# Stepwise editing of a minibinder against a Massilia 4'-phosphopantetheinyl transferase domain-containing protein

Target sequence: MAIVVHPWPGPLPPWGDEVLVISVVNGDGDGKGAQRTQARARIRIAVREALAHVLGIAIERIAVHSNPGSAPHVAIEGWPLVPGLSISHAGAVSMVAINPHGAVGLDLVEVRATSDWARVAHDYLGMACAIRLAALPELERPRAFAQAWAEREACLKLYGEPLAEWTPLPGCRVLALELPLELAGALAL

Starting binder sequence: MSKKEILEEKAEKVLDFLEEHEEEVSDEFKYFVNELKRVLGRFGLFLENEDPEDFVEEVKELYDDIKDIDDEFLRELKELLKEMIERYENA

The two are predicted to dock like this:
């Protein structure tokens, strides 16, 4: 079952038990360069706006923290836990997962044909994944490869692990995101 | 040398530095180093499909996260990242 992504600004579900995934569209199609700096700032503001909205509190009571020692997280005045964040950008879309219970991984990628998919899958996604991708029709493979990559990246981000040749990451539960055809993405808990 | 080739060369230089100094990385910078390794590694693996401008902007964001921190290990790392950005922009 795919996770619903909620465009912001827009309607949001109640939040406090489940991970909330929101998206922001960042401009007129360049999506790169100076727009990435603006996109980073915008998604962080969007987190504060969305949480203020669903919790019914002043935006000043919500802060997004980043530092080199940890994944980004949220401080909410009076909230008993420290919600986790994971942010990803692809094309003109920025996306964030907000987990009320702590750590979360999120990855969003553009679907592209990748001529070297077999070597990358074998070395970085594991033999089982490489076999599955090889069995697919060629037209389906770019999206399936992008989804597998997003799932792996989400798990690495969840654990704060670097990119490295494949080893199992036990305990990582991955969920697909509900996305248009040109994007693939995953949430890791 | 093309902009992608410059970035590939500089990314490898940063990765070599990180490997050489692995034991000097304190716990407070470990998450950052792992994030930097992930970004640099992805660029190298998907070179033909990666947009070099998007990669450089991601490196700039990582650089901004540490630019104001006074630390001996980070000082050399900041110089390497700055050199990458400058070489790309002047190519």
């Amino acid at each position: 079952m795919a996770i619903v992504v909620h465009p912001w600004p827009g309607p949001l579900p109640p939040w406090g038990d489940e991970v909330l995934v929101i998206s922001v569209v960042n401009g007129d199609g360049d999506g790169k360069g100076a727009q990435r700096t603006q996109a980073r700032a915008r998604i962080r503001i969007a987190v504060r706006e969305a949480l203020a909205h669903v919790l019914g509190i002043a935006i000043e009571r919500i802060a997004v923290h980043s530092n080199p020692g940890s994944a980004p997280h949220v401080a909410i005045e009076g909230w008993p836990l420290v919600p986790g964040l994971s942010i990803s950008h692809a094309g003109a879309v920025s996306m964030v997962a907000i987990n009320p219970h702590g750590a979360v991984g999120l990855d969003l990628v553009e679907v592209r044909a990748t001529s070297d998919w077999a070597r990358v899958a074998h070395d970085y996604l594991g033999m089982a994944c490489a076999i599955r991708l090889a069995a697919l029709p060629e037209l389906e493979r770019p999206r399936a490869f992008a989804q597998a990559w997003a799932e792996r990246e989400a798990c690495l981000k969840l654990y704060g692990e670097p990119l490295a040749e494949w080893t199992p990451l036990p305990g990582c539960r991955v969920l697909a995101l509900e996305l248009p055809l040109e994007l693939a993405g995953a949430l890791a808990l | 040398m093309s902009k992608k080739e410059i970035l590939e060369e500089k990314a490898e230089k940063v990765l070599d530095f990180l490997e050489e100094h692995e034991e000097e990385v304190s716990d407070e910078f470990k998450y950052f180093v792992n994030e930097l390794k992930r970004v640099l590694g992805r660029f190298g693996l998907f070179l033909e499909n990666e947009d070099p401008e998007d990669f450089v902007e991601e490196v700039k964001e990582l650089y901004d996260d540490i630019k104001d921190i006074d630390d001996e290990f980070l000082r050399e790392l900041k110089e390497l990242l700055k050199e990458m950005i400058e070489r790309y922009e002047n190519a």

The target was a 4'-phosphopantetheinyl transferase domain-containing protein from Massilia, and the binder was a 91-residue minibinder. All structures and binding effects described here were computed rather than measured.

The site combined loops, a hydrophobic patch and charged helical surfaces. Binder residues E28, F29, Y31 and F32 lay along the target loop from P68 to A71, with binder I66 and I69 also resting on P68. In the binder's second helix, N34 and K37 met target P162, and R38 formed a salt bridge with target E153. Farther along, binder L45 and F46 covered a patch comprising target V120, Y124, F145 and W149, while binder N49 hydrogen-bonded to the target loop from R112 to T114. The binder's third helix presented acidic side chains to target G33, R36, T37 and R40.

Each step made one edit to the parent sequence, meaning the best design up to that point. All edits refer to binder positions.

## Step 1. E53H

In terms of predicted binding, E53H was neither a gain nor a loss relative to the parent sequence. Binder E53, in the third helix, had rested against target G33. Histidine kept that contact and also reached target K32. Nearby, the salt bridge from binder D54 to target R36 and the hydrogen bond from binder E57 to target T37 disappeared. The negative charge at position 53 thus seemed dispensable, despite the basic surface opposite. The edit was not carried forward.

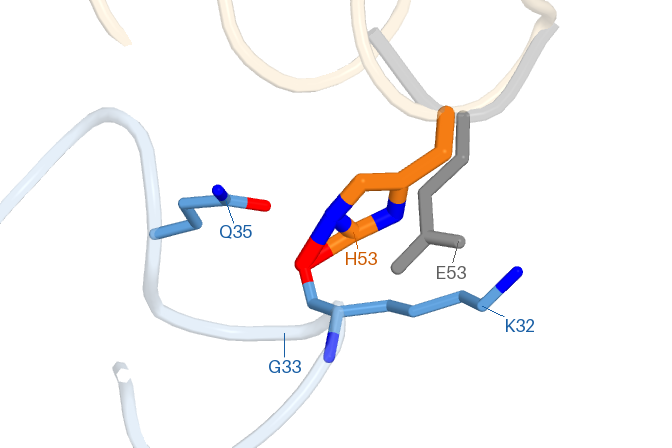
Binder edit E53H, with the old side chain in gray, the new one in orange, and target K32, G33 and Q35 in blue. In every panel, a dashed line is a polar contact in that particular model; a bond that most other predictions lack is treated as absent in the text.

## Step 2. E28Q

Versus the parent sequence, E28Q was predicted to bind about equally well. This binder loop residue hydrogen-bonded to target G69, backbone to backbone, both before and after the edit. Such a bond does not involve the side chain, which probably explains why an amide could replace the carboxylate. Elsewhere, binder D51 gained a salt bridge with target K32, and binder E58 lost its bridge with target R36. The parent sequence was retained.

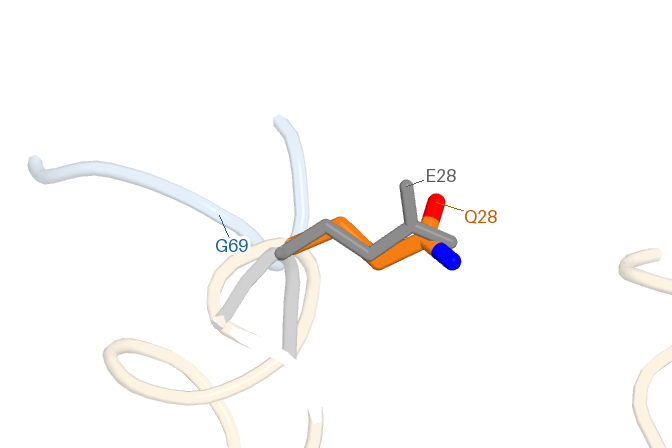
Binder edit E28Q beside target G69.

## Step 3. E35D

The binder was changed by E35D, with no appreciable net effect on computed binding. Binder E35, in the second helix, had only grazed target K157, and the shorter aspartate made no consistent contact with the target. Contacts along the third helix shifted, with binder E58 again losing its salt bridge to target R36. Position 35 appeared too peripheral for the shortening to matter, and the edit was set aside.

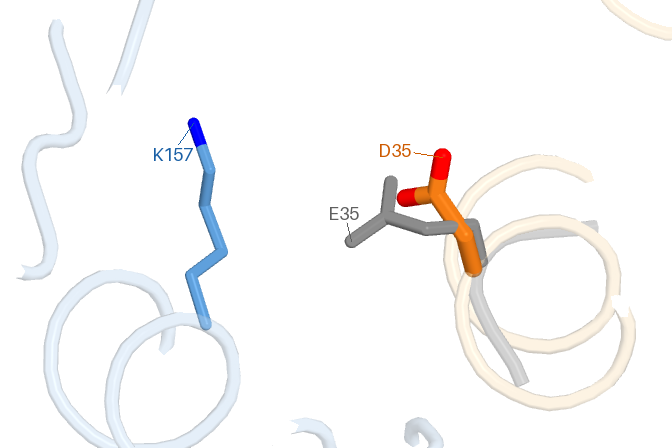
Binder edit E35D, shown with target K157.

## Step 4. L45F

For the L45F variant, the predicted binding affinity declined. Binder L45, in the second helix, had lain against target Y124. Phenylalanine touched both Y124 and target W149, and binder R42 also came to rest on W149. However, binder F46 lost contact with target T114, binder E57 lost its hydrogen bond to target T37, and binder D54 approached the like charge of target E110. The larger ring may have disturbed the seating of the binder by more than its added packing could repay. Leucine was kept.

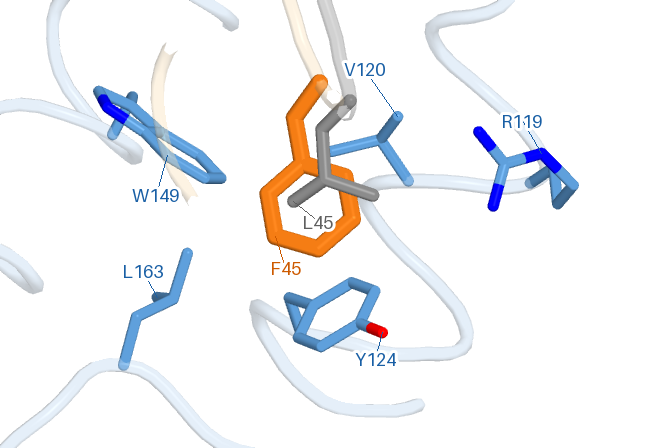
Binder edit L45F among target R119, V120, Y124, W149 and L163.

## Step 5. E61D

Computational scoring placed E61D roughly level with the parent sequence. Binder E61, in the third helix, had packed against target R40 and formed a salt bridge with it, and aspartate preserved both interactions. The long, flexible arginine presumably accommodated an acid shorter by one methylene group. As in step 2, binder D51 paired with target K32 while binder E58 lost its salt bridge to target R36. The edit was not adopted.

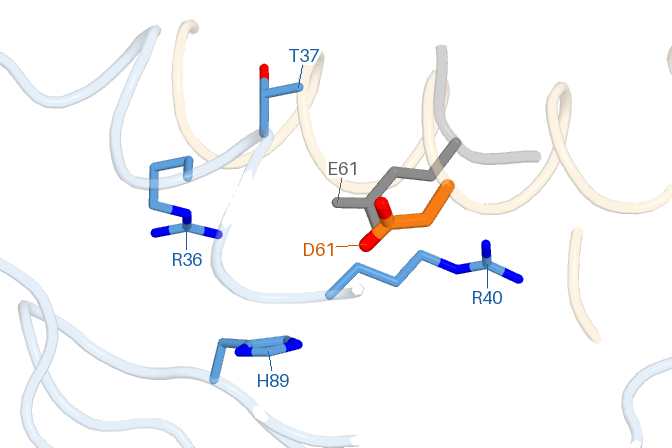
Binder edit E61D with target R36, T37, R40 and H89.

## Step 6. L45D

In terms of modelled binding, L45D was a setback relative to the parent sequence. Aspartate maintained leucine's contact with target Y124, added a hydrogen bond to it, and formed a salt bridge with target R119. These polar gains were not enough. A carboxylate is costly to strip of water, and it probably made a poor substitute for leucine beside the aromatic patch. Binder F46 also lost contact with target T114, as it had with L45F, suggesting that leucine helped to position its neighbor. The parent sequence was unchanged.

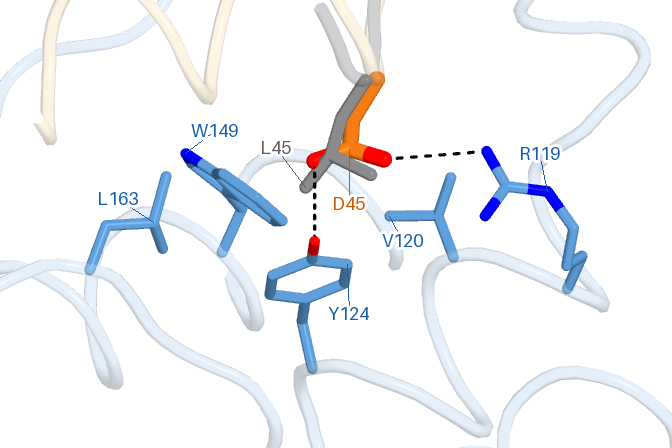
Binder edit L45D among target R119, V120, Y124, W149 and L163.

## Step 7. N34R

N34R was expected to bind about as well as the parent sequence. Binder N34, in the second helix, had hydrogen-bonded to the backbone of target G160 and touched target P162. Arginine did the same and also spread across target G160 and E161. Binder Y31 gained a backbone hydrogen bond with target P68. Binder R38 gained a hydrogen bond to the backbone of target E161 and drew away from the charge of target K157, but lost its packing on target L163. Either hydrogen-bond donor seemed adequate at position 34, and asparagine was retained.

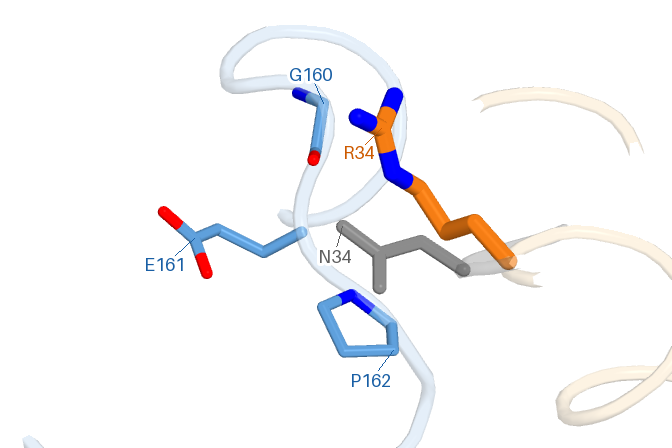
Binder edit N34R beside target G160, E161 and P162.

## Step 8. E53Q

Changing the binder by E53Q left predicted binding essentially unaltered. Where glutamate had rested on target G33, glutamine only brushed it. Binder E57 lost its hydrogen bond to target T37, and binder E58 its salt bridge to target R36. Together with E53H, this suggested that neither charge nor close packing at position 53 contributed much. The edit was not carried forward.

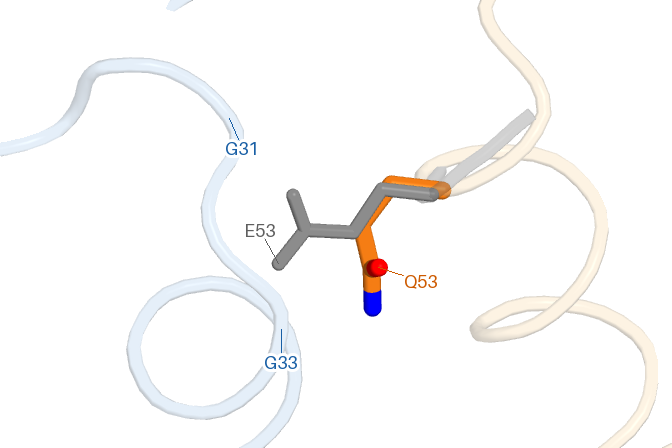
Binder edit E53Q with target G31 and G33.

## Step 9. E58Y

For the E58Y variant, the computed binding affinity improved. Binder E58, in the third helix, had packed against target R36 and formed a salt bridge with it. Tyrosine retained the packing alone. The bridge had already vanished in several neutral steps, so it was probably worth little, and an aromatic ring can lie favorably against arginine.

Binder R38 also rearranged. It gave up packing on target E153, moved away from the like charge of target K157, touched target P162 and hydrogen-bonded to the backbone of target E161. A similar shift had brought no benefit in step 7, so the contacts did not establish the cause of the gain. E58Y entered the parent sequence.

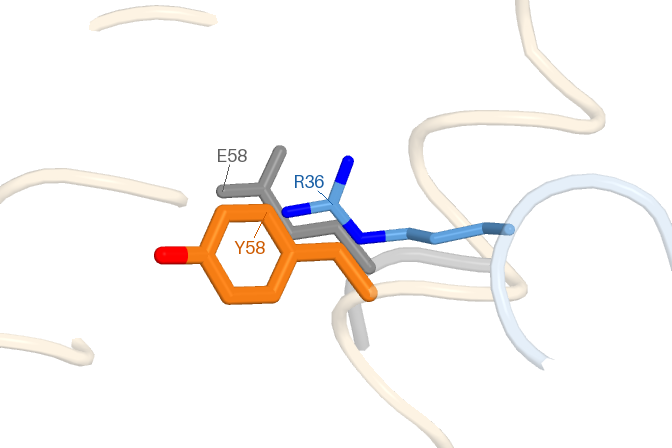
Binder edit E58Y beside target R36.

## Step 10. Y31H

Computational scoring placed Y31H above the parent sequence. Binder Y31, early in the second helix, had contacted target G69, S70, A71 and G160. Histidine released G160, kept the others, and formed a backbone-to-backbone hydrogen bond with target P68. The smaller ring may have let the main chain settle against this loop, although the same bond had appeared with tyrosine in steps 6 and 7 without a net gain. Elsewhere, binder E48 came to rest on target T114, and binder R38 returned to target E153 from P162 and L163. Y31H was carried forward together with E58Y.

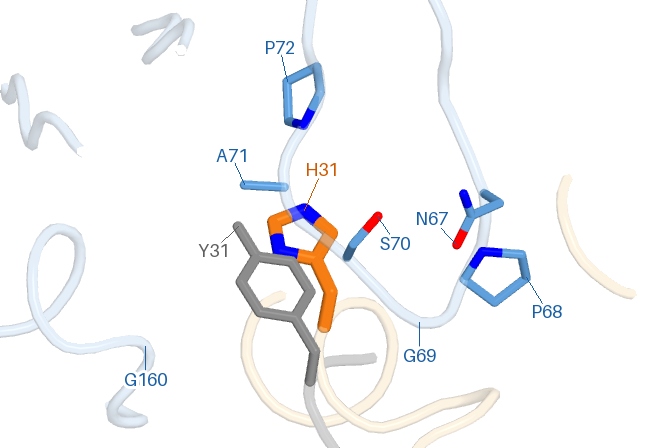
Binder edit Y31H with the target loop from N67 to P72 and target G160.

## Step 11. N49I

In terms of predicted binding, N49I was a large step backward from the parent sequence. Binder N49, late in the second helix, had made a backbone-mediated hydrogen bond with target R112 and had also bonded to target T114 and the backbone of target A113. Isoleucine preserved only the packing against R112. Its side chain can neither donate nor accept hydrogen bonds, and the loss of this polar network was the likely cause of the drop. Asparagine was kept.

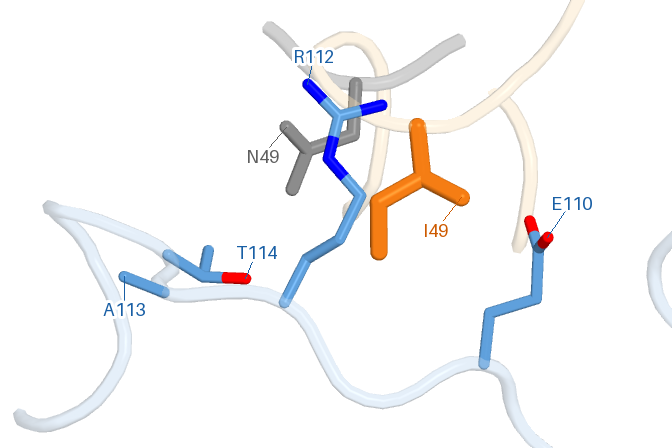
Binder edit N49I with target E110, R112, A113 and T114.

## Step 12. L45F

Versus the parent sequence, which now carried H31 and Y58, L45F was predicted to bind far worse. In this background, binder L45 contacted both target Y124 and W149. Phenylalanine stayed on W149 but exchanged Y124 for target V120, which binder F46 ceased to touch. Binder E48 also lost its packing on target T114. As in step 4, the ring appeared to intrude on the adjacent phenylalanine, implying that shape mattered here as well as hydrophobicity. The edit was discarded.

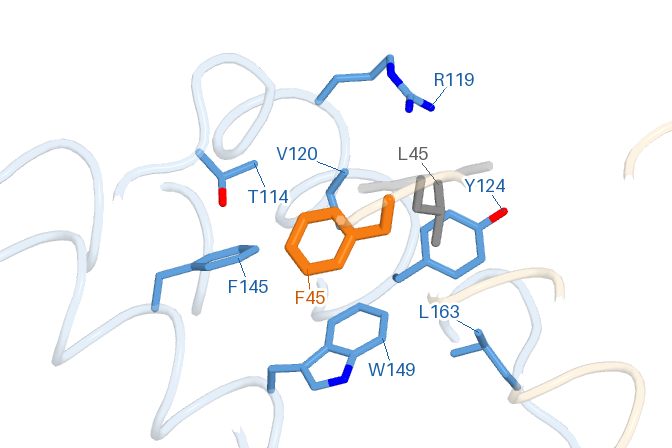
Binder edit L45F among target residues including T114, V120, Y124, F145 and W149.

## Step 13. E48S

The binder was changed by E48S, and modelled binding was impaired. Binder E48, in the second helix, had lain against target T114 and hydrogen-bonded to both the backbone and the side chain of target S115. Serine made no lasting target contact, presumably because it was too short to span the gap. Binder N49 also lost its hydrogen bond to the backbone of target A113, and binder E61 its packing on target R40. Glutamate was retained.

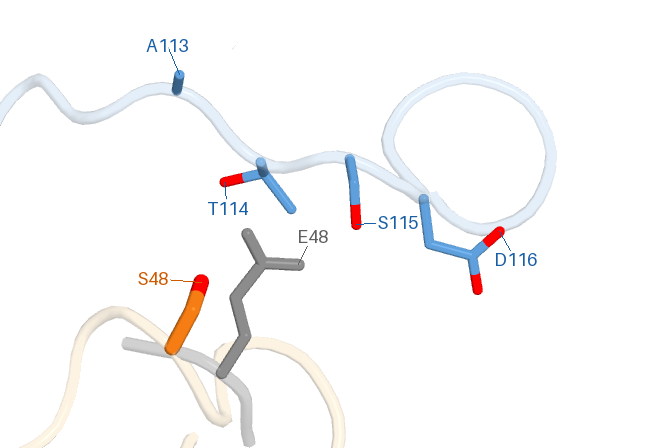
Binder edit E48S with target A113, T114, S115 and D116.

## Step 14. Y58E

For the Y58E variant, the predicted binding affinity held roughly steady. This reversal of step 9 kept the packing against target R36 and restored the salt bridge, while binder R38 regained contact with target L163. Tyrosine's earlier advantage was therefore not evident once binder H31 was present. Its benefit may have depended on the background, though the contacts did not show why. Y58 remained in the parent sequence.

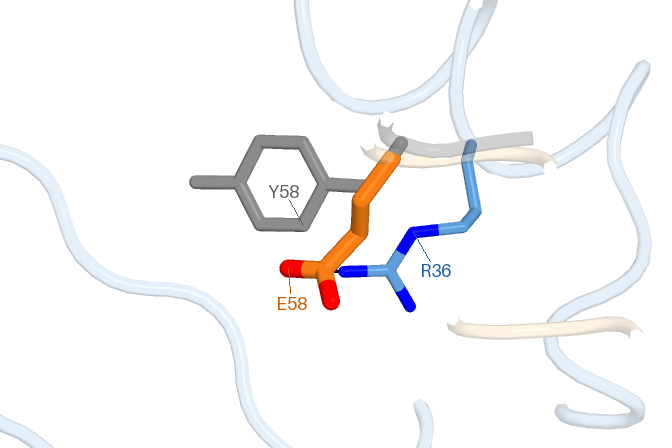
Binder edit Y58E beside target R36.

## Step 15. E48F

Computational scoring placed E48F below the parent sequence. Phenylalanine lost glutamate's contacts with target T114 and S115 and found no stable partner on the target. In addition, binder F46 left target V120, F145 and W149, while binder L47 moved onto F145 and W149, suggesting a shift of the helix. Since a small polar residue and a large aromatic one both fared worse, the missing hydrogen bonds to target S115 were a plausible common cause. The edit was not adopted.

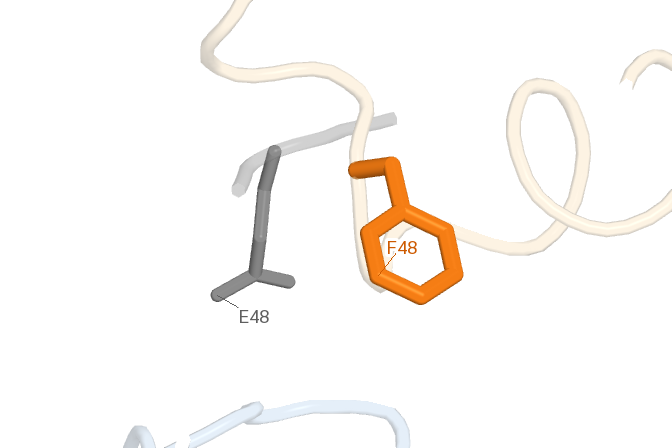
Binder edit E48F, with the old binder laid onto the new pose and no target residue near enough to be drawn.

## Final design and features favored by the target

The best design overall carried Y31H and E58Y. It was predicted to bind far better than the starting binder, and its interface was modelled with confidence.

Final binder sequence: MSKKEILEEKAEKVLDFLEEHEEEVSDEFKHFVNELKRVLGRFGLFLENEDPEDFVEYVKELYDDIKDIDDEFLRELKELLKEMIERYENA

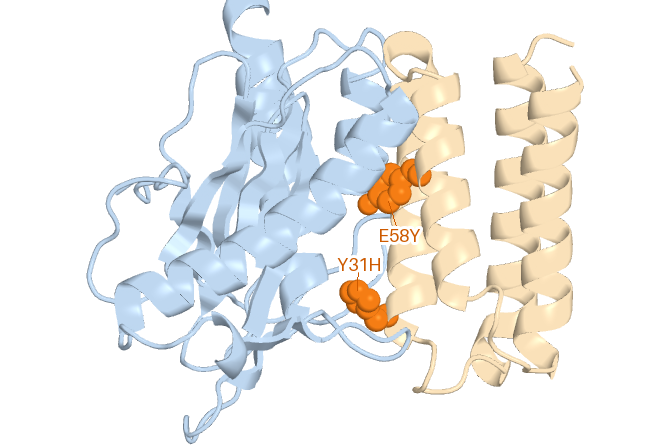
The final complex, with the target in pale blue, the binder in pale orange, and the side chains of binder H31 and Y58 as orange spheres.

The predictions favored an interface carried by the binder's second helix, with hydrophobic packing next to a polar anchor. Leucine was preferred at binder position 45, against target Y124 and W149 and alongside binder F46. Glutamate at binder position 48 and asparagine at 49 supplied the reach and hydrogen bonding to engage the target loop from R112 to S115. At binder position 31, histidine was favored over tyrosine against the target loop containing P68. Binder F29, F32, R38 and F46 also sat in the interface, but were never edited, so their preferences remained untested.

Other binder positions were more permissive. Position 28 accepted glutamine, 34 arginine, 35 and 61 aspartate, and 53 histidine or glutamine. Facing target R36, tyrosine at binder position 58 was favored at first, but glutamate did about as well once H31 was present.

The predictions argued against an aromatic or acidic residue at binder position 45, a short or aromatic residue at 48, and a nonpolar replacement at 49. They favored preserving the fit and hydrogen bonds of this segment, even where a substitution offered a new salt bridge or a larger hydrophobic surface.